# Reading a nanobody interface with a DUF447 family protein

The target, a DUF447 family protein: MIHETIVTTAAHDGRPHIAPMGVRFDDGLAILAPFRPSATLDNIIATQAAVINFTTDARVFAGCVTGYANDWPTLPATVVNSVRLADSLAHTELELHSLQDDPQRPILRMKSVYRETHGPFEGFNRAQNAVVEGAILVSRLFMLPAEKVDSEMAYLQIAIDKTAGERERVAWNWITAAVKRHRANARTSGESPQPDTALNTSAPERR

The starting nanobody, numbered sequentially along the chain: QVQLQESGGGLVQAGGSLRLSCAASGNIDSIFAMGWYRQAPGKEREFVAAIASDGITNYADSVKGRFTISRDNAKNTVYLQMNSLKPEDTAVYYCASQFGRYWGQGTQVTVSS

The predicted pose of the binder on its target:
């Protein structure tokens, strides 16, 4: 099971770094596998610490992946030499247990040493999930045909239209702006010029 | 902030080869894909090639089989090996990251007949 989280780290000088990251748990350890290059990896090697932040604030995911907002408020961690998100539902503080080195994708095995809950989980929201899926599409824009991106975005828009609050709308606007910018800058023989993606909201058969 | 620095452009004869480099620096994490675009005088900018962190590549049809994109994740550098160059490959070549949020300054490639 992979958990969609925000991993926070600090540089040796204390500078925060905030990264969306899938985390799995195995044998009581948190498993992180960032691709190189990774400031998260460099910071964990330097400080031996990281923090997993559990949040439903879709803006952190979208802002970091698109680069439109990647400087979110942090506080010092309680036990480890690192930082946490100032606003999260819960966080887990980690110490480095082992590093399986690899030129492309090292594996970090990390021990949980502190956990705190800050607020309740109030249930799933479809728009929050749609933003996470939209962020994944944005991370793959160079690899995907425009038609496939349009089809997937139109499906996700249904969840946004039906269930989004203010935070989810802000996050979704960053996702759509990133797709639009990519289209304006990209031309391939496999891609066609596309109009504004707003027209894709009318594809209800995809949920 | 992310900064992209291209190098390796120049003048080359048709049928020749050239290797471009793009080094990324600054506060970089999890940039899953980097790519190359080019712009010839009086033309729109066009996609050339891209590579993801996991090594998956994508090429424009006009360069398939002639150009090879590669990545050194340890150095955060992307390379474009351009073989069998044609006069129509003459352009300013731009490195891009984060889906066109960050651009290099461009490097001129000129292919003479």
């Amino acid at each position: 099971m992979i958990h969609e989280t925000i991993v926070t780290t600090a540089a040796h000088d204390g500078r925060p770094h905030i990264a969306p990251m899938g985390v799995r748990f195995d044998d009581g350890l948190a498993i992180l596998a960032p691709f190189r290059p990774s400031a998260t990896l460099d910071n964990i090697i330097a400080t031996q610490a990281a923090v997993i932040n559990f949040t439903t604030d879709a803006r952190v995911f979208a802002g970091c992946v698109t680069g439109y907002a990647n400087d979110w408020p942090t506080l010092p961690a309680t036990v480890v030499n690192s930082v946490r998100l100032a606003d999260s539902l819960a966080h887990t503080e980690l110490e480095l247990h082992s590093l399986q080195d690899d030129p492309q994708r090292p594996i970090l095995r990390m021990k949980s040493v502190y956990r705190e809950t800050h607020g309740p989980f109030e249930g799933f929201n479809r728009a929050q999930n749609a933003v996470v899926e939209g962020a994944i599409l944005v991370s793959r824009l160079f690899m995907l045909p425009a038609e496939k991106v349009d089809s997937e975005m139109a499906y996700l828009q249904i969840a946004i239209d039906k269930t989004a609050g203010e935070r989810e709308r802000v996050a979704w606007n960053w996702i759509t702006a990133a797709v639009k910018r990519h289209r304006a800058n990209a031309r391939t023989s496999g891609e066609s010029p596309q109009p504004d993606t707003a027209l894709n909201t009318s594809a209800p058969e995809r949920r | 902030q992310v900064q992209l620095q291209e190098s390796g452009g120049g003048l080359v004869q048709a049928g020749g080869s050239l290797r471009l480099s793009c080094a990324a620096s600054g506060n970089i994490d999890s940039i899953f894909a980097m790519g190359w675009y080019r712009q010839a005088p009086g033309k729109e900018r066009e996609f050339v090639a891209a590579i993801a962190s996991d090594g998956i590549t994508n090429y424009a049809d006009s360069v398939k089989g002639r150009f090879t994109i590669s990545r050194d994740n340890a150095k955060n550098t992307v390379y474009l090996q351009m073989n069998s160059l044609k006069p129509e490959d003459t352009a300013v070549y731009y490195c891009a990251s984060q889906f066109g949020r960050y651009w290099g300054q461009g490097t001129q490639v000129t292919v003479s007949s």

Every structure and binding outcome here is a prediction, and none is measured.

## CDR2 and CDR3

Problem: Going by the prediction, would you keep the CDR2 mutant A52L or drop it?

Solution: Either way; predicted binding hardly shifts, so the parent sequence stands. The starting nanobody has no reliable pose. Leu52 rests against the target's Phe142 and Met143, a reasonable hydrophobic match that brings no clear gain.

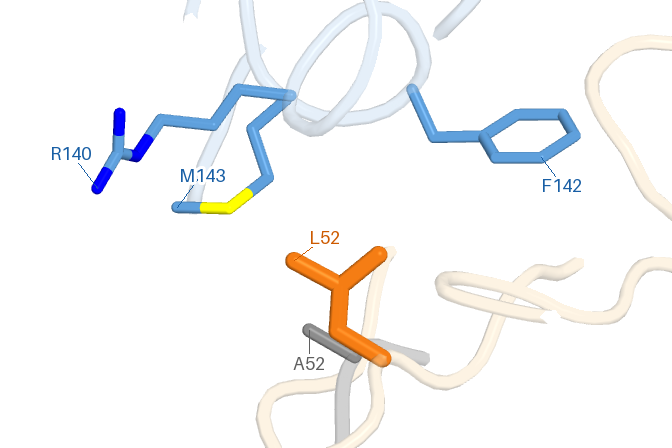
A52L near target Arg140, Phe142 and Met143, with the old side chain gray, the new one orange and target residues blue. Throughout, dashed lines are the polar contacts of just the one model drawn; the description keeps to bonds found in a majority of the models.

Problem: How is A50F, in CDR2, predicted to fare against the parent sequence?

Solution: It fares worse and is dropped. Neither design docks convincingly, so contacts cannot explain the loss.

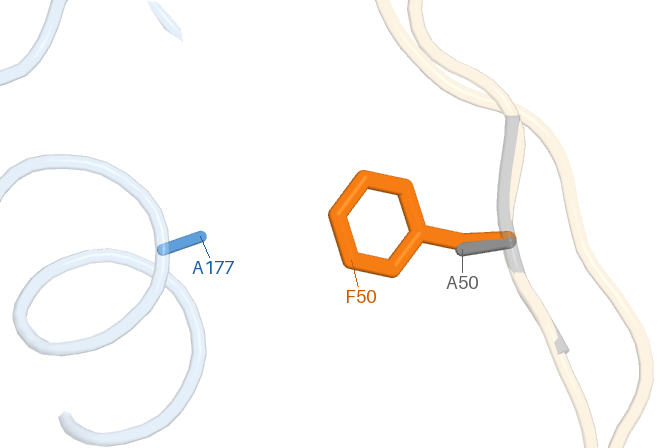
A50F near target Ala177, with the old binder laid onto the new pose.

Problem: What is the predicted effect of D54H, also in CDR2?

Solution: Negative, and the parent sequence stays. Histidine removes a negative charge, but neither design has a dependable pose to show whether that matters.

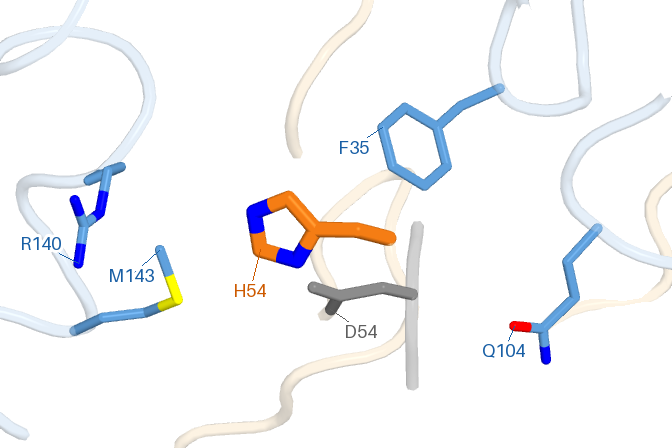
D54H near target Phe35, Gln104, Arg140 and Met143.

Problem: Would you keep or drop the CDR3 mutant F99T?

Solution: Keep it; predicted binding improves greatly, making this the parent sequence. A credible pose emerges, with Thr99 only grazing the target's Thr66, Val138, Ala178, Arg181, His182 and Asn185. The phenyl ring is probably too bulky for this spot among the helices, and a smaller residue may let the loop settle.

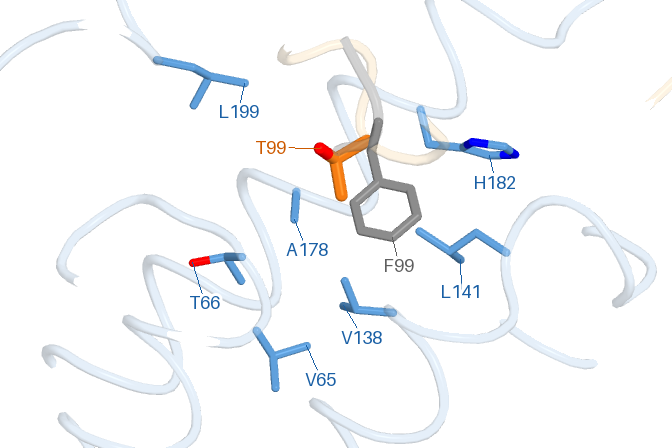
F99T among target Val65, Thr66, Val138, Leu141, Ala178 and His182.

## CDR1 and CDR2

Problem: How does the CDR1 mutant F32H compare in the prediction?

Solution: About equally, so it is not adopted. Phe32 lies against the target's Phe35, whereas the more polar His32 holds no lasting contact. Binder Asn73 also loses its hydrogen bond to the target's Arg36 backbone, while binder Tyr94 gains contact with target Pro193. The aromatic pairing seems dispensable.

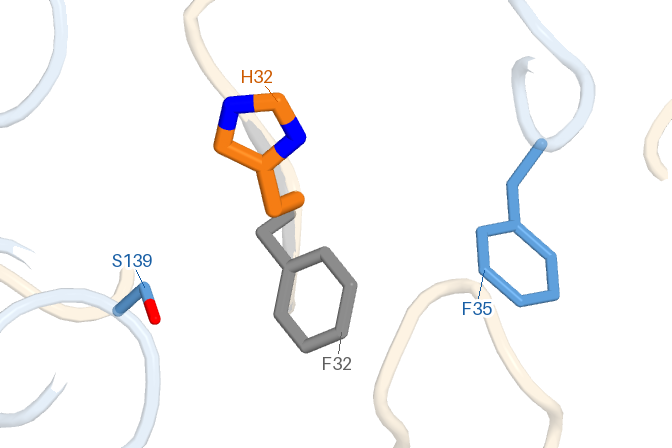
F32H near target Phe35 and Ser139.

Problem: What does A50T, in CDR2, do to predicted binding?

Solution: It harms it greatly and is discarded. Ala50 sits against the target's Phe142, and with threonine no reliable pose remains. Both larger residues tried here do worse, suggesting room for little more than a methyl group.

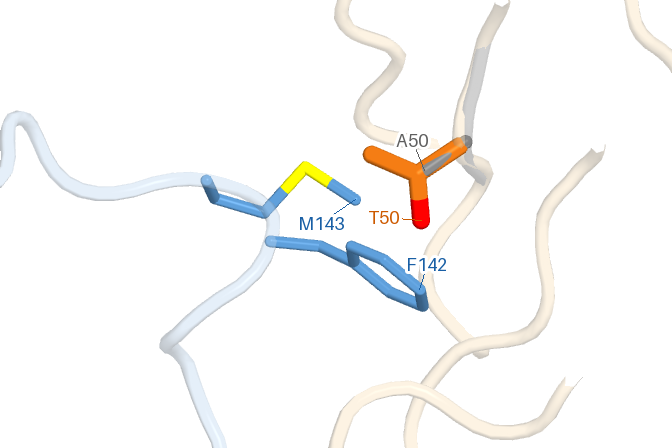
A50T near target Phe142 and Met143, with the mutant laid onto the earlier design's pose.

Problem: Would you keep a mutant combining D29N, S53T and Q98S, one in each CDR?

Solution: Drop it; predicted binding suffers badly. Asn29 keeps Asp29's hydrogen bond to the target's His17 and adds one to the Ile18 backbone, but loses Ser38, Ala39 and Thr40. Thr53 still meets target Phe35. Gln98 hydrogen-bonds to the target backbone at Val138, Ser139, Leu141 and Phe142, bonds that the shorter serine gives up. The pose shifts, and gains such as a salt bridge from binder Asp54 to target Arg140 do not compensate. Shortening Gln98 is a plausible cause, but no replacement is tested alone.

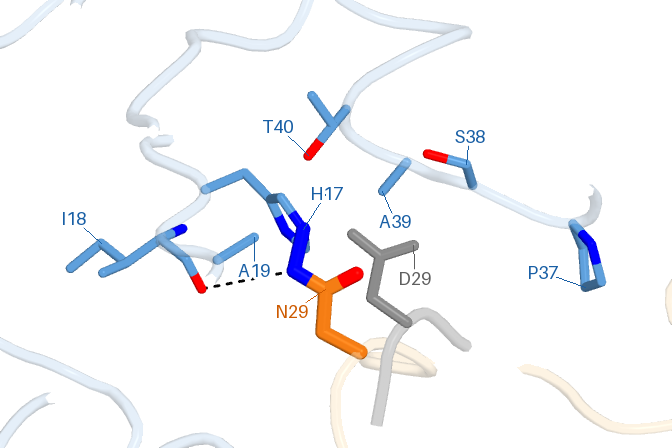
D29N near target His17, Ile18, Ala19, Ala39 and Thr40.

Problem: How is the CDR2 mutant N58L expected to fare?

Solution: Far worse, leaving the parent sequence in place. Asn58 hydrogen-bonds to the backbone of the target's Phe142. Leucine is similar in size but cannot make that bond, which may be why the pose becomes uncertain.

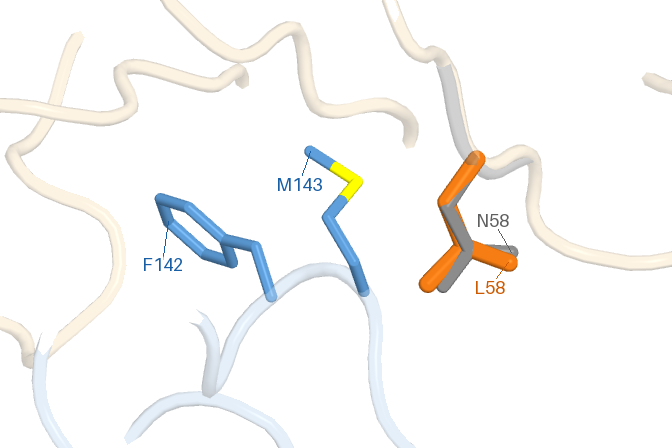
N58L near target Phe142 and Met143, with the mutant laid onto the earlier design's pose.

Problem: What is the predicted effect of S53N in CDR2?

Solution: Positive, and it joins the parent sequence. Like serine, Asn53 leans on the target's Phe35. Elsewhere, binder Phe32 gains target Val65 and Ser139, and binder Asp54 forms a salt bridge with target Arg140, while binder Asn73 gives up its bond to Arg36 and its contact with Pro37. The benefit may come from this resettling of the loops.

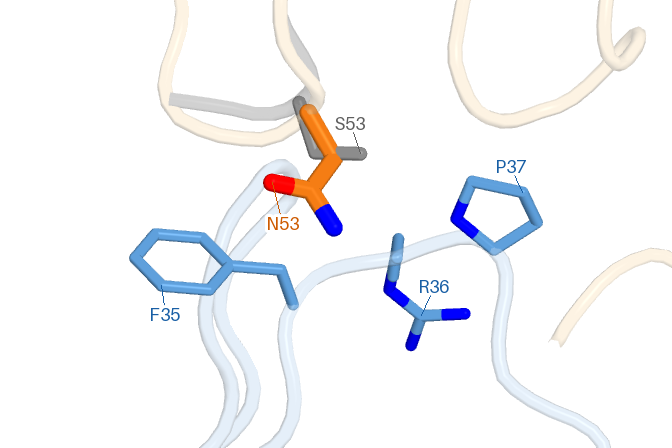
S53N near target Phe35, Arg36 and Pro37.

Problem: Would you keep or drop I28N and M34I in CDR1, made with I56E in CDR2?

Solution: Keep them; predicted binding improves, and all three enter the parent sequence. Asn28 loses isoleucine's contact with the target's Pro37, and Ile34, like methionine, only brushes Phe142. Glu56 retains contact with target Met143 and takes over the Arg140 salt bridge from binder Asp54. Glutamate suits this spot, pairing its carboxylate with arginine while its carbon chain can lie against methionine, but the credit cannot be divided.

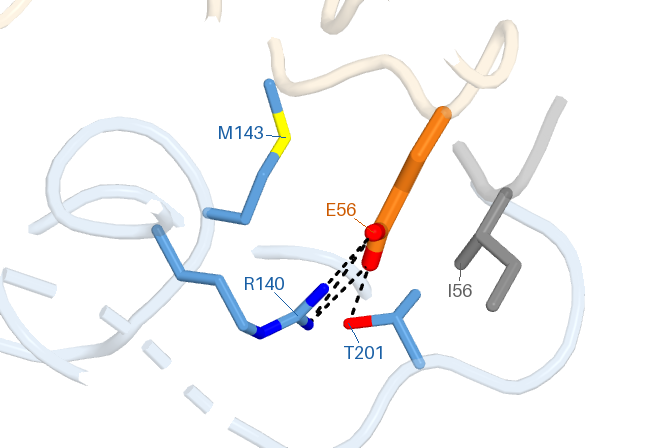
I56E near target Arg140, Met143 and Thr201.

Problem: How does a mutant with F32L in CDR1, plus E56W and N58T in CDR2, fare in the prediction?

Solution: Far worse, so it is set aside. Leu32 keeps the target's Ser139 but loses Val65. Trp56 keeps Met143 but cannot form the Arg140 salt bridge. Thr58 loses both the bond to Phe142's backbone and the Pro193 contact. Binder Gly100 gains a backbone bond to target Arg181. The lost polar links probably outweigh it, though their separate costs are unknown.

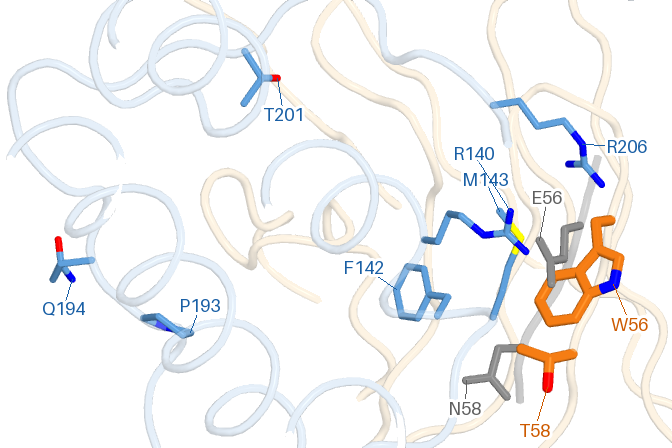
E56W and N58T near target Arg140, Phe142, Met143 and Pro193.

## Across the three loops

Problem: What is the predicted effect of S30F in CDR1?

Solution: Neutral, and the parent sequence is unchanged. Ser30 skims the target's Cys64, Val65 and Gly67, while Phe30 settles against Ala19, Cys64 and Asn70. A ring apparently fits here, but the extra contact earns nothing clear.

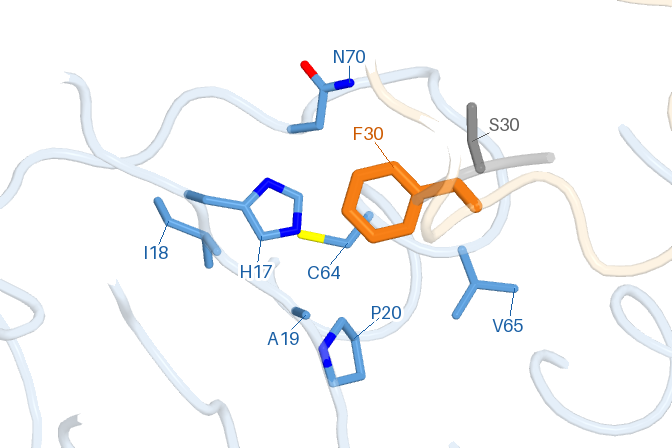
S30F near target Ala19, Cys64, Val65 and Asn70.

Problem: Would you keep the CDR2 mutant A52F or drop it?

Solution: Drop it; predicted binding suffers. Ala52 scarcely reaches the target's Met143, whereas Phe52 presses on both Met143 and Arg140. Binder Gln98 meanwhile loses its Arg140 contact and its bonds to the Ser139 and Leu141 backbone. Leucine is tolerated here in the starting design, but the larger, rigid ring may disturb this stretch of target.

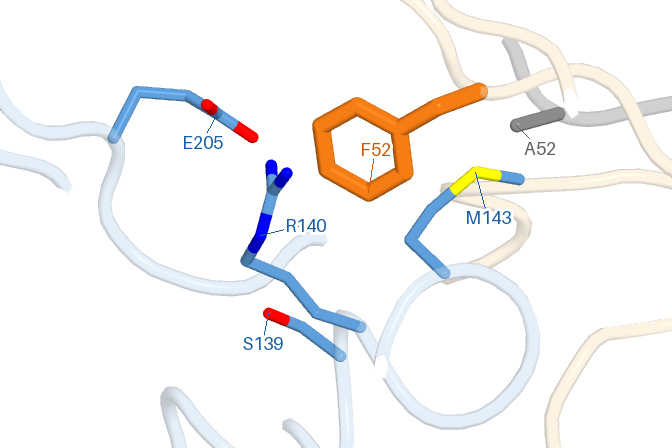
A52F near target Ser139, Arg140, Met143 and Glu205.

Problem: How are N28L and D29Y in CDR1, with G100R in CDR3, predicted to fare?

Solution: Far worse, and none is retained. Leu28 adds a faint touch on the target's Pro37, and Tyr29 stays against His17 but loses aspartate's hydrogen bond. Gly100 lies lightly by target Arg181 and Asn185, while Arg100 bonds to the His182 and Ala184 backbone. The pose shifts, binder Tyr37 leaves target Asn185, and binder Gln98 loses its bonds to Val138 and Ser139. The new contacts may come at the expense of better ones.

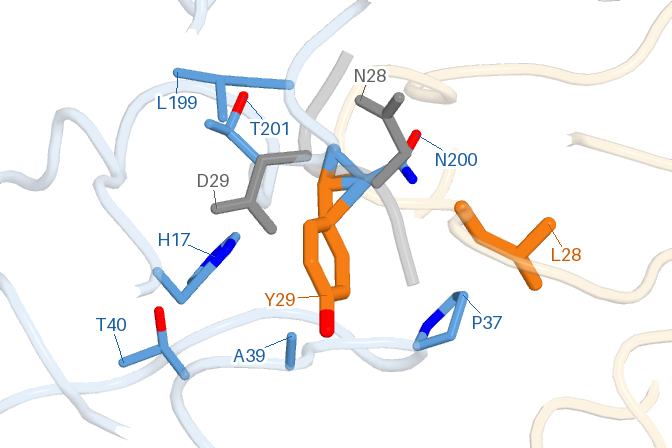
D29Y and N28L near target His17, Pro37, Ala39 and Thr40.

Problem: What is the predicted effect of D29S and G35V in CDR1, with D54L in CDR2?

Solution: Strongly negative, so the parent sequence stays. In the parent, Asp29 bonds to the target's His17, Gly35 just reaches Phe142, and Asp54 touches Phe35 and bonds to Gln104 through its own backbone. The mutant has no trustworthy pose. Valine might crowd Phe142, or the lost carboxylates might matter, but the contacts cannot say.

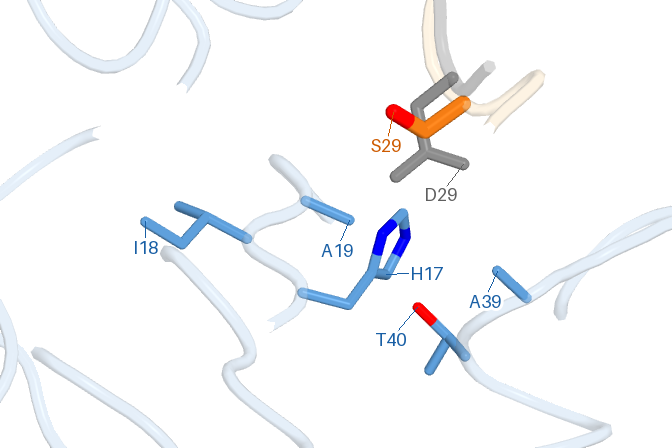
D29S near target His17, Ile18, Ala19, Ala39 and Thr40.

Problem: Would you keep D54A and G55Q in CDR2, with T99V in CDR3?

Solution: Either way; predicted binding barely moves, and the parent sequence remains. Ala54 keeps the target's Phe35 but loses the Gln104 bond, while Gln55 meets Gln104 more fully than glycine does. Val99 trades threonine's light touches for contact with target Ala178 and a backbone bond to Arg181. The pose shifts, and binder Gln98 loses target Arg140 and Leu141 but packs against Ser139. Valine resembles threonine in shape, so size may matter more at 99 than the hydroxyl.

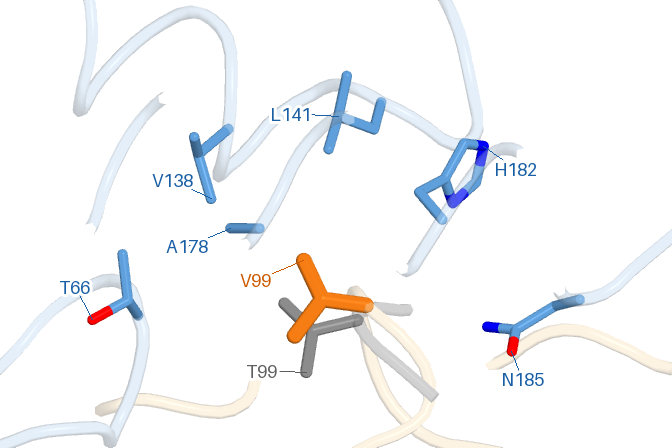
T99V among target Thr66, Val138, Leu141, Ala178, His182 and Asn185.

Problem: How does a mutant with D29E and A33D in CDR1, plus N53G in CDR2, fare in the prediction?

Solution: Far worse, and it is dropped. The nanobody takes a different pose, with Glu29 away from the target's His17 and Gly53 off Phe35. Ala33 lies against target Phe142, and Asp33 puts a charge against both Phe142 and Met143. That is probably a poor match, though any of the replacements could contribute.

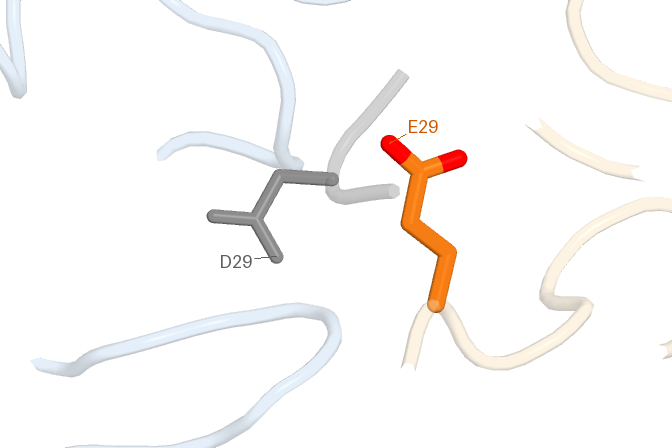
D29E with the old binder laid onto the new pose, and no target residue close enough to draw.

## The whole interface

The best design carries I28N, M34I, S53N, I56E and F99T. It has a confident modelled interface and is predicted to bind far better than the start.

Its sequence: QVQLQESGGGLVQAGGSLRLSCAASGNNDSIFAIGWYRQAPGKEREFVAAIANDGETNYADSVKGRFTISRDNAKNTVYLQMNSLKPEDTAVYYCASQTGRYWGQGTQVTVSS

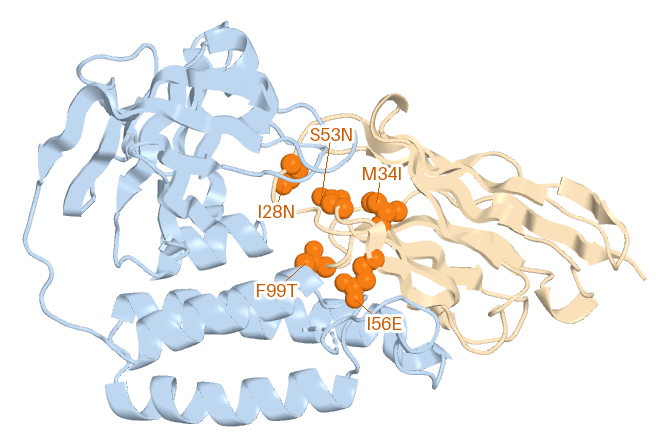
The final complex, with the target pale blue, the binder pale orange and side chains that differ from the start as orange spheres.

The predictions favor a binder built around the target's Val138 to Met143 stretch. Phe142 is surrounded by binder Ala33 and Ala50 and the framework aromatics Tyr37 and Phe47. The binder's Gln98 and Asn58 use their amides to bond to the target backbone, and Glu56 offers an acid to Arg140. Position 99 does best small, and Asn53 is preferred to serine beside target Phe35. Binder Asp29 at target His17 also looks worth keeping, although it is only ever replaced in combination.

The predictions discourage enlarging binder position 50, placing phenylalanine at 52 or 99, and removing the amide at 58. Less certainly, they argue against shortening Gln98 or putting a charge at 33. Added hydrophobic contact, as at 30 and 52, brings no predicted gain by itself.